# A nanobody against an HNH nuclease domain-containing protein

Target, an HNH nuclease domain-containing protein: MASTEEDVAYFKRLFRYEGGTLIRKVTTSSRALAGDSVGCENNAGYLQVSVKSKPLYVHRIIWEMHNGPIPEGMEIDHINQVRTDNRIENLRLVSHQGNLKKPIDEQWQY

Starting nanobody, numbered sequentially rather than by an antibody scheme: QVQLVESGGGLVQAGGSLRLSCTASGYTDGINYMAWYRQAPGKERELVAAILSGGDAAYADSVKGRFTISRDNTKNTVSLQMDSLKPEDTAVYYCNANVIRRALRRSENFWGQGTQVTVSS

Backbone model:
């Protein structure tokens, strides 16, 4: 489900952004220590982190920390198609249909 | 390389309307989307509305149903129609162009100078 403004504020309390990664600002458990880098790769190759017991995508958190909540019906795509390269300049807003429909090379002709 | 010029800000009473305009010039190839962001005093900049090159529009929940983003036939000018304005909408509004640099496989963001919108009660 879409993040709220409150969710994004919470992400900013938990994490700081550093060159495509999230670094924990606070300790929340024995396995989530301040100073740790964030994210485990899932079966689809995306980095995920558990926040309030929900699995969230690191690239979505990064984008939202820079831009506010992702609007309904939109997704965040990796421009170079490397799913673990979460640098903000490698992330773009796309419609859900656009993200599923075309590789980045076909979309380049706008 | 992309220059963005906003216009249309001002002072308006609550319930009123304003229309912001943003014109892109320079090297405009590769624009992925154009958007409006806003920044209120003491707050961080937030996305208000975006229009993708394919024509799909997206809105922040706080403005949905009240604001409409549109692009003219040349795709160089983007407008934000702001209806039913509230004091909470008071902010500097910035035009943004997100440009994909194909050779570098990354995006760049270009920003206008900002235009003040003030909504009085």
């Amino acid at each position: 489900m879409a993040s709220t403004e409150e969710d994004v504020a919470y992400f900013k309390r938990l994490f700081r952004y550093e060159g495509g990664t999230l670094i924990r600002k606070v300790t929340t458990s024995s396995r989530a220590l301040a100073g740790d880098s964030v994210g485990c790769e899932n079966n689809a190759g995306y980095l995920q982190v558990s926040v309030k017991s929900k699995p969230l995508y690191v690239h979505r958190i990064i984008w939202e920390m820079h831009n506010g909540p992702i609007p309904e019906g939109m997704e965040i795509d990796h421009i170079n198609q490397v799913r673990t390269d979460n640098r903000i300049e490698n992330l773009r807003l796309v419609s859900h249909q656009g993200n599923l429909k075309k590789p980045i090379d076909e979309q380049w002709q706008y | 390389q992309v220059q963005l010029v906003e216009s249309g800000g001002g002072l308006v009473q609550a319930g009123g309307s304003l229309r912001l305009s943003c014109t892109a010039s320079g090297y405009t190839d590769g624009i992925n989307y154009m958007a409006w962001y806003r920044q209120a005093p003491g707050k961080e900049r937030e996305l208000v509305a975006a229009i993708l090159s394919g024509g799909d529009a997206a809105y922040a929940d706080s403005v949905k149903g009240r604001f409409t983003i549109s692009r003219d036939n040349t795709k160089n000018t983007v407008s934000l129609q702001m209806d039913s304005l509230k004091p909470e909408d008071t902010a500097v509004y910035y035009c943004n162009a997100n440009v994909i640099r194909r050779a570098l496989r990354r995006s760049e963001n270009f920003w206008g100078q900002g235009t003040q919108v003030t909504v009085s009660s």

All structures and effects on binding here are computed predictions, presumably reasonable guesses, and none has been measured.

## The binder's CDR loops

Q: How does changing binder tyrosine 33 to valine, serine 53 to phenylalanine and arginine 105 to asparagine alter the interaction?

A: The predicted interaction is diminished, and the starting design stays. In that design, Tyr33 in CDR1 rests on target Leu93, Arg105 in CDR3 rests on target Asn80, and Ser53 in CDR2 has no regular partner. The mutant cannot be placed reliably on the target, and no single replacement can be blamed.

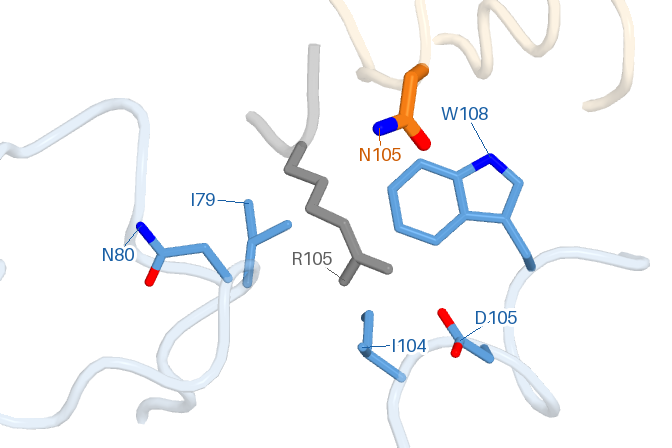
Arginine 105 to asparagine, overlaid on the earlier pose near target Ile79, Asn80 and Asp105, with the old side chain gray, the new one orange and target residues blue. These views use one predicted model apiece and draw its polar contacts as dashes; a bond that most other predictions lack is treated as absent in the text.

Q: Does binder alanine 58 to glycine weaken the interaction?

A: No, the modelled interaction tightens, and this mutant becomes the running best. Ala58 in CDR2 presses against target Pro71 and Met74, whereas glycine only grazes them. Binder Glu44 also stops packing against target Lys12. Since less contact fares better, even a methyl group may crowd this spot.

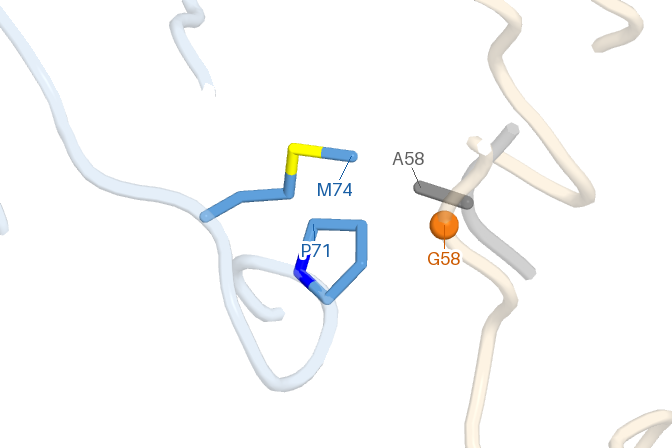
Alanine 58 to glycine, beside target Pro71 and Met74.

Q: Compared with the running best, does binder aspartate 29 to serine improve binding?

A: No, predicted binding is on a par, so Asp29 stays. This CDR1 residue only brushes target Gln107. Serine loses that touch, while binder Ser53 settles against Gln107. The acidic group seems to contribute little here.

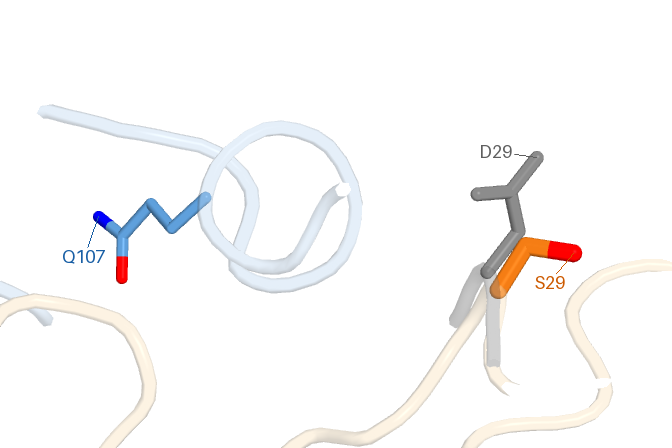
Aspartate 29 to serine, near target Gln107.

Q: Does binder arginine 102 to asparagine hurt or help binding?

A: Neither, by prediction, and the running best stands. Arg102 in CDR3 lies against target Asp105 and hydrogen-bonds to its backbone. The shorter, neutral asparagine has no lasting contact, so even a plausible-looking hydrogen bond can apparently be spared.

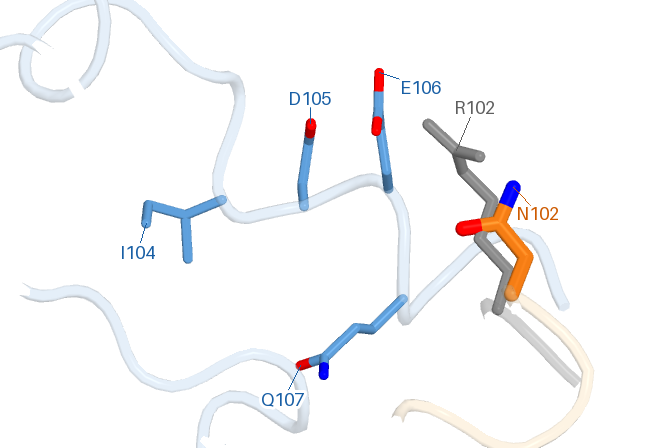
Arginine 102 to asparagine, by the target stretch from Ile104 to Gln107.

Q: How does binder serine 53 to aspartate alter the interaction?

A: It leaves the predicted interaction about the same and is not kept. In the running best, Ser53 sits against target Trp108. Aspartate gives up that contact, and binder Ser107 loses its side-chain hydrogen bond to the backbone of target Glu89. These losses appear affordable.

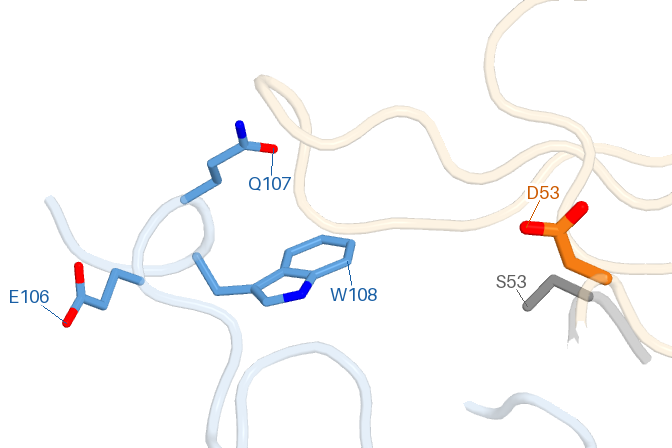
Serine 53 to aspartate, near target Glu106, Gln107 and Trp108.

Q: Does changing binder aspartate 29 to serine, aspartate 56 to tyrosine and serine 107 to threonine weaken the interaction?

A: Yes, the predicted interaction is much weaker, and the mutant is dropped. No dependable pose emerges. In the running best, Asp56 in CDR2 hydrogen-bonds to target Ser95, and Ser107 in CDR3 holds the backbone of target Glu89 through both its own backbone and its hydroxyl. Ser29 alone made little difference, so suspicion falls on the bulky tyrosine, the branched threonine or the combination.

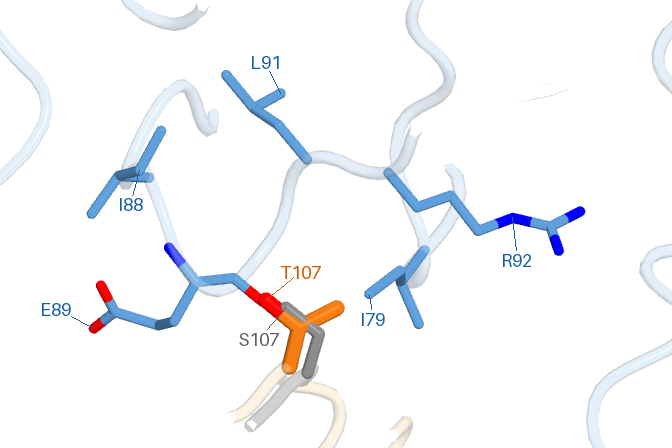
Serine 107 to threonine, among target Ile79, Glu89, Leu91 and Arg92.

Q: Against the running best, does changing binder tyrosine 59 to asparagine, arginine 102 to asparagine and arginine 106 to tyrosine improve binding?

A: No, predicted binding declines, and none of these is kept. Tyr59 in CDR2 skims target Pro71 and Glu72, while Asn59 makes a backbone-to-backbone hydrogen bond with Glu72. Asn102 again lets go of target Asp105. Arg106 in CDR3 packs against target Glu89, but tyrosine only brushes Glu89 and target Ile79. Asn102 was tolerated alone, so the looser fit at 106 is a plausible cause, though it is not isolated.

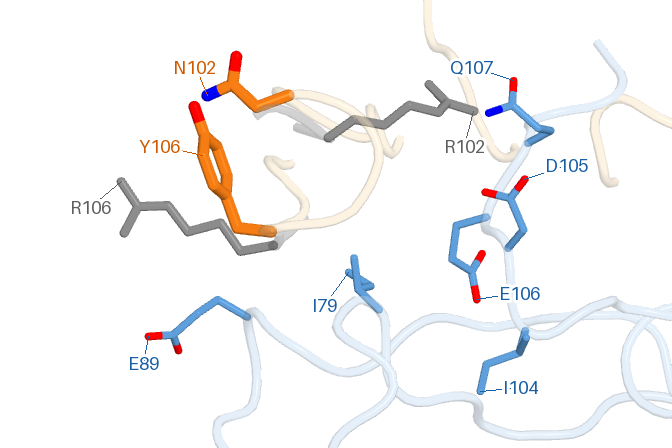
Arginine 102 to asparagine and arginine 106 to tyrosine, with target Ile79, Glu89 and Asp105.

## The target surface from Glu89 to Leu93

Q: Does binder asparagine 32 to histidine hurt or help binding?

A: It helps predicted binding, and His32 joins Gly58 in the running best. Asn32 in CDR1 makes only glancing contact with target Arg92 and Leu93, both in a strand. Histidine packs against Arg92 and hydrogen-bonds to the backbone of Leu93. Its ring probably suits the site by offering a flat surface and a polar nitrogen together.

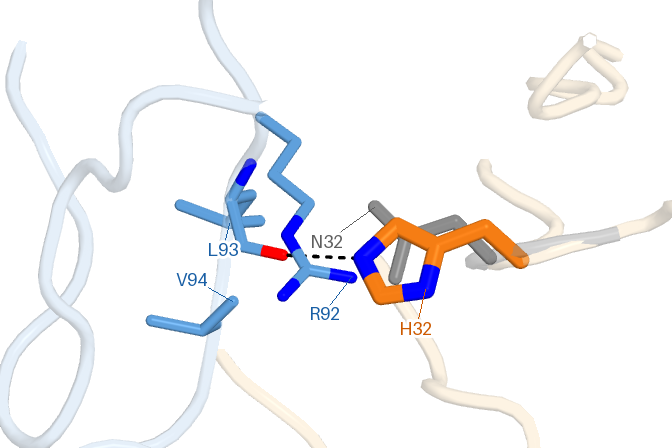
Asparagine 32 to histidine, against target Arg92, Leu93 and Val94.

Q: How does changing binder glycine 54 to asparagine, alanine 57 to lysine and arginine 106 to leucine alter the interaction?

A: The predicted interaction is enhanced, and all three replacements are carried forward. In CDR2, Asn54 lightly touches target Ser95, Gly98 and Lys102, where glycine had no regular partner. Lys57 grazes target Met74, as alanine did. Leu106 keeps arginine's packing on target Glu89 and extends it to Asn90, so a positive charge seems unnecessary there. Elsewhere, binder Asn73 meets target Tyr110 and binder Arg105 meets target Ile104. The gain cannot be assigned to any one replacement.

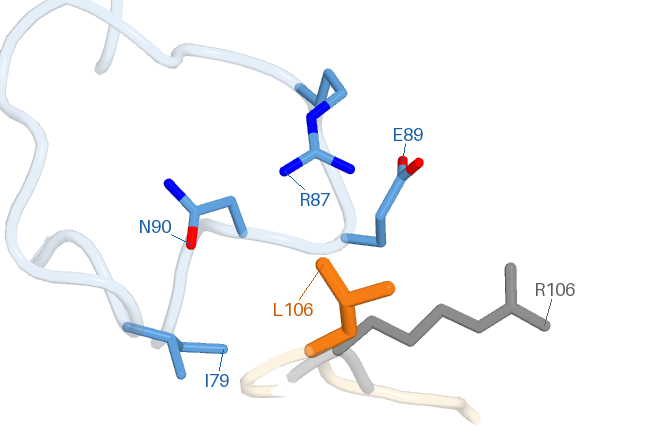
Arginine 106 to leucine, near target Ile79, Arg87, Glu89 and Asn90.

Q: Does binder tyrosine 33 to leucine weaken the interaction?

A: No, the computed interaction tightens, and Leu33 enters the running best. Both side chains pack on target Leu93, so the contacts alone do not explain the gain. A smaller, more flexible hydrocarbon may nestle against the target's leucine more easily than a rigid ring.

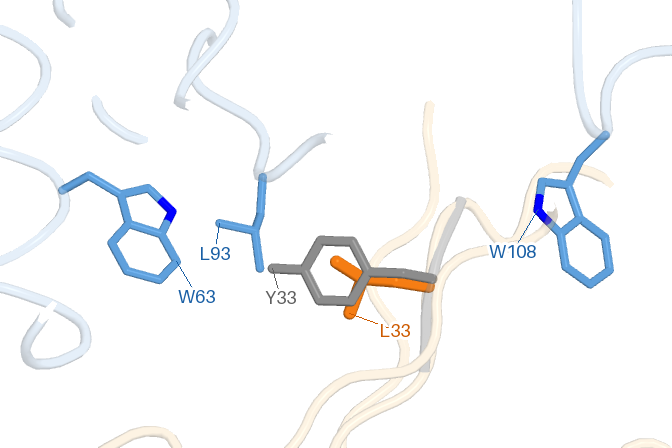
Tyrosine 33 to leucine, with target Trp63, Leu93 and Trp108.

Q: Compared with the running best, does binder arginine 105 to threonine improve binding?

A: No, predicted binding falls, and Arg105 stays. Threonine keeps the contact with target Asn80 and adds target Asn90, but its CDR3 neighbours fare less well. Binder Leu106 leaves Asn90, and binder Ser107 trades its side-chain hydrogen bond to target Glu89 for simple packing. Binder Arg102 comes off target Asp105 and nears the like charge of target Arg92. The long arginine at 105 may help hold the loop in place.

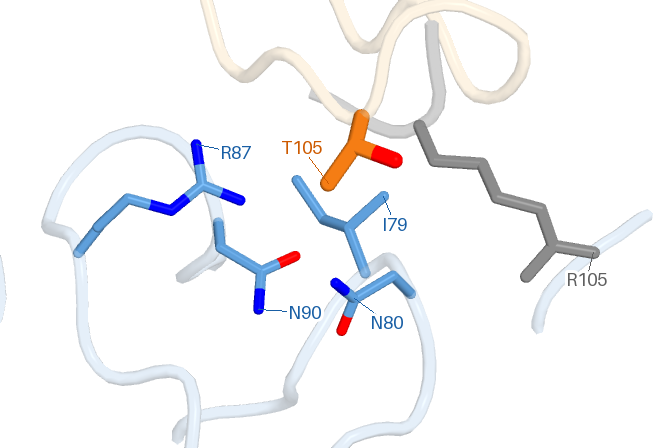
Arginine 105 to threonine, among target Ile79, Asn80, Arg87 and Asn90.

## CDR2 beside target Met74

Q: Does binder glycine 58 to proline hurt or help binding?

A: It hurts predicted binding, so glycine stays. Proline restores the packing on target Pro71 and Met74 that glycine largely lacks, but binder Leu52 and Asp56 both stop packing against target Ser95. Its bulk or its rigid backbone may hold the rest of CDR2 away from the target.

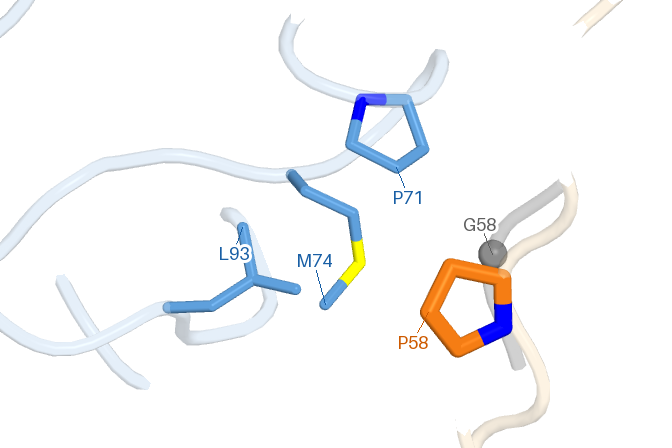
Glycine 58 to proline, beside target Pro71, Met74 and Leu93.

Q: How does binder glycine 58 to glutamate alter the interaction?

A: The predicted interaction is greatly diminished, and the replacement is dropped. The mutant finds no trustworthy pose. A long, charged side chain is probably a poor match for the nonpolar target Pro71 and Met74. Alanine, proline and glutamate all trail glycine, which suggests there is little room for any side chain.

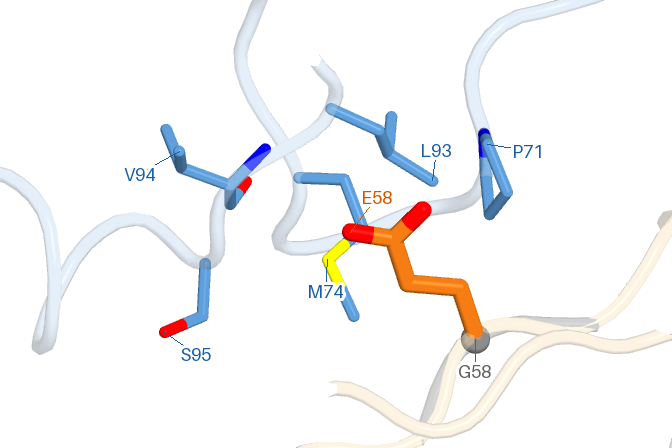
Glycine 58 to glutamate, overlaid on the earlier pose near target Pro71, Met74 and Leu93.

Q: Does binder leucine 52 to glycine weaken the interaction?

A: Yes, the modelled interaction weakens sharply, and Leu52 stays. Leucine covers target Met74, Val94 and Ser95, while glycine holds none of them. The binder shifts on the target: its framework Tyr37 loses a hydrogen bond to target Asn67, and its Ser53 and Arg71 come off target Trp108. Leu52 looks like a hydrophobic anchor that positions the wider interface.

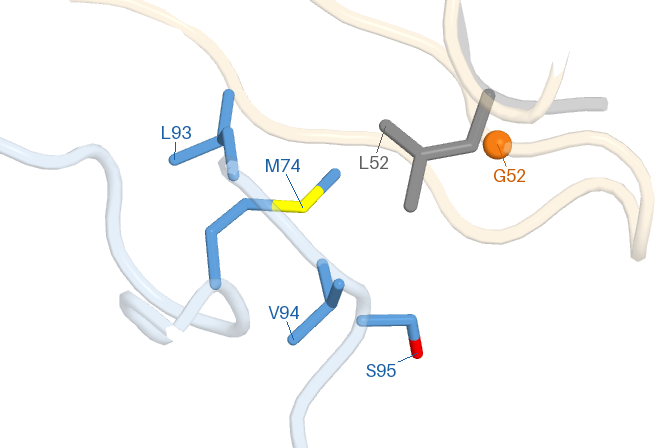
Leucine 52 to glycine, over target Met74, Leu93, Val94 and Ser95.

## Target Ile79 and Trp108

Q: Relative to the running best, does binder isoleucine 100 to asparagine improve binding?

A: No, predicted binding declines steeply, and Ile100 stays. This CDR3 isoleucine packs against Ile79 in a target loop. Asparagine instead hydrogen-bonds to target Arg92. The new polar bond apparently cannot repay the loss of nonpolar packing.

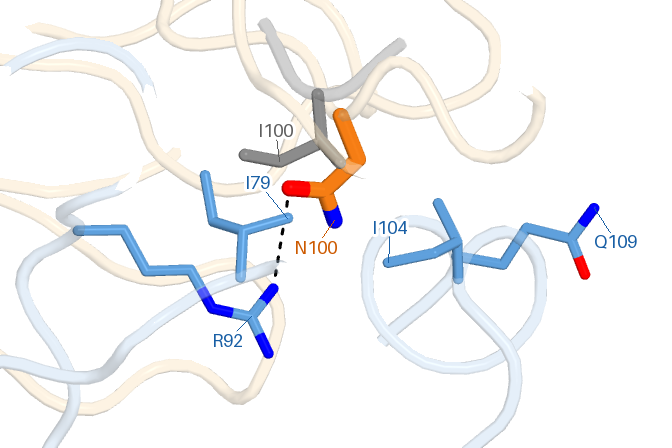
Isoleucine 100 to asparagine, near target Ile79, Arg92 and Ile104.

Q: Does binder isoleucine 31 to alanine hurt or help binding?

A: It hurts predicted binding badly and is not kept. Ile31 in CDR1 lies against target Trp108, and the short alanine makes no lasting contact. Binder Ser53 and Arg71 lose Trp108 as well. The isoleucine probably holds this large ring where the other residues can meet it.

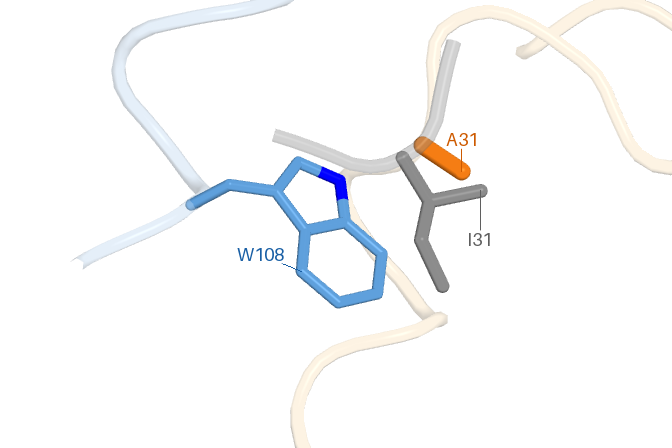
Isoleucine 31 to alanine, beside target Trp108.

## The target strand at Ser95 and Leu93

Q: How does binder aspartate 56 to glutamate alter the interaction?

A: The predicted interaction is essentially unaltered, so Asp56 stays. Either residue packs against target Ser95 and hydrogen-bonds to it. The site seems to accept a carboxylate on a side chain of either length.

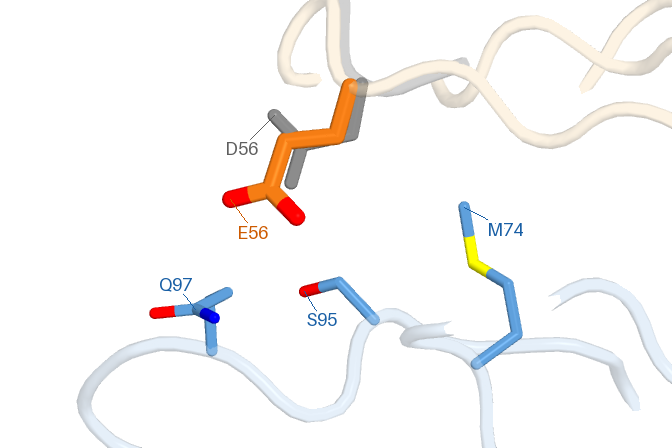
Aspartate 56 to glutamate, near target Met74, Ser95 and Gln97.

Q: Does binder leucine 33 to phenylalanine weaken the interaction?

A: Yes, it weakens the predicted interaction, and Leu33 stays. Phenylalanine still packs on target Leu93, so the difference is not a lost partner. Both tyrosine and phenylalanine trail leucine, which points to the ring's size or shape rather than tyrosine's hydroxyl.

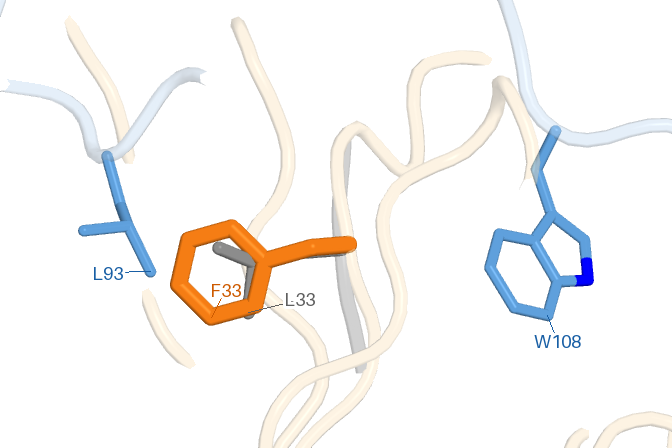
Leucine 33 to phenylalanine, with target Leu93 and Trp108.

## The whole interface

The best design overall carries His32, Leu33, Asn54, Lys57, Gly58 and Leu106. It is predicted to bind far better than the starting nanobody, and its interface is modelled with confidence.

Final sequence: QVQLVESGGGLVQAGGSLRLSCTASGYTDGIHLMAWYRQAPGKERELVAAILSNGDKGYADSVKGRFTISRDNTKNTVSLQMDSLKPEDTAVYYCNANVIRRALRLSENFWGQGTQVTVSS

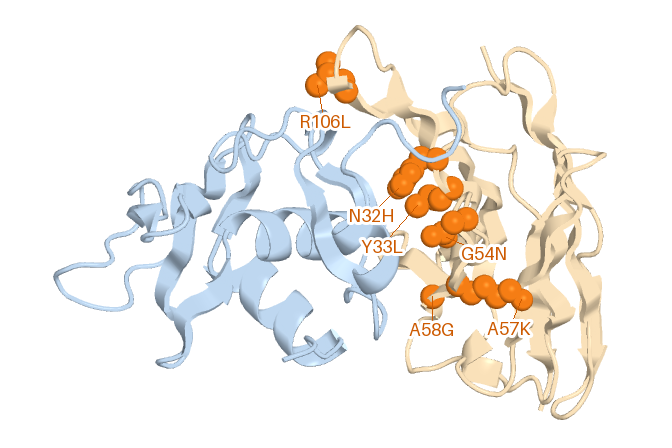
The final complex, with the target pale blue, the binder pale orange and the side chains that differ from the start as orange spheres.

## What this target wants from a binder

The predictions favor sizeable nonpolar side chains at three binder positions: Ile31 on target Trp108, Leu52 on target Met74 and Val94, and Ile100 on target Ile79. Along the target strand at Arg92 and Leu93, they favor histidine at binder 32 and leucine at 33. Beside target Pro71 and Met74, they favor glycine at binder 58.

Facing target Ser95, aspartate and glutamate serve about equally at binder 56. In CDR3, arginine is preferred over threonine at 105, and Leu106 and Ser107 lie against target Glu89, though neither is tested alone. Binder positions 29, 53 and 102 tolerate the polar replacements tried. The framework adds contacts that no mutant probes directly, including binder Tyr37 and Leu47 with target Asn67, and salt bridges from binder Glu44 to target Lys12 and from binder Lys64 to target Glu72.

The predictions argue against shrinking binder 31 or 52, making 100 polar, placing an aromatic ring at 33 or adding a side chain at 58. They reward a good fit more consistently than an extra contact or hydrogen bond.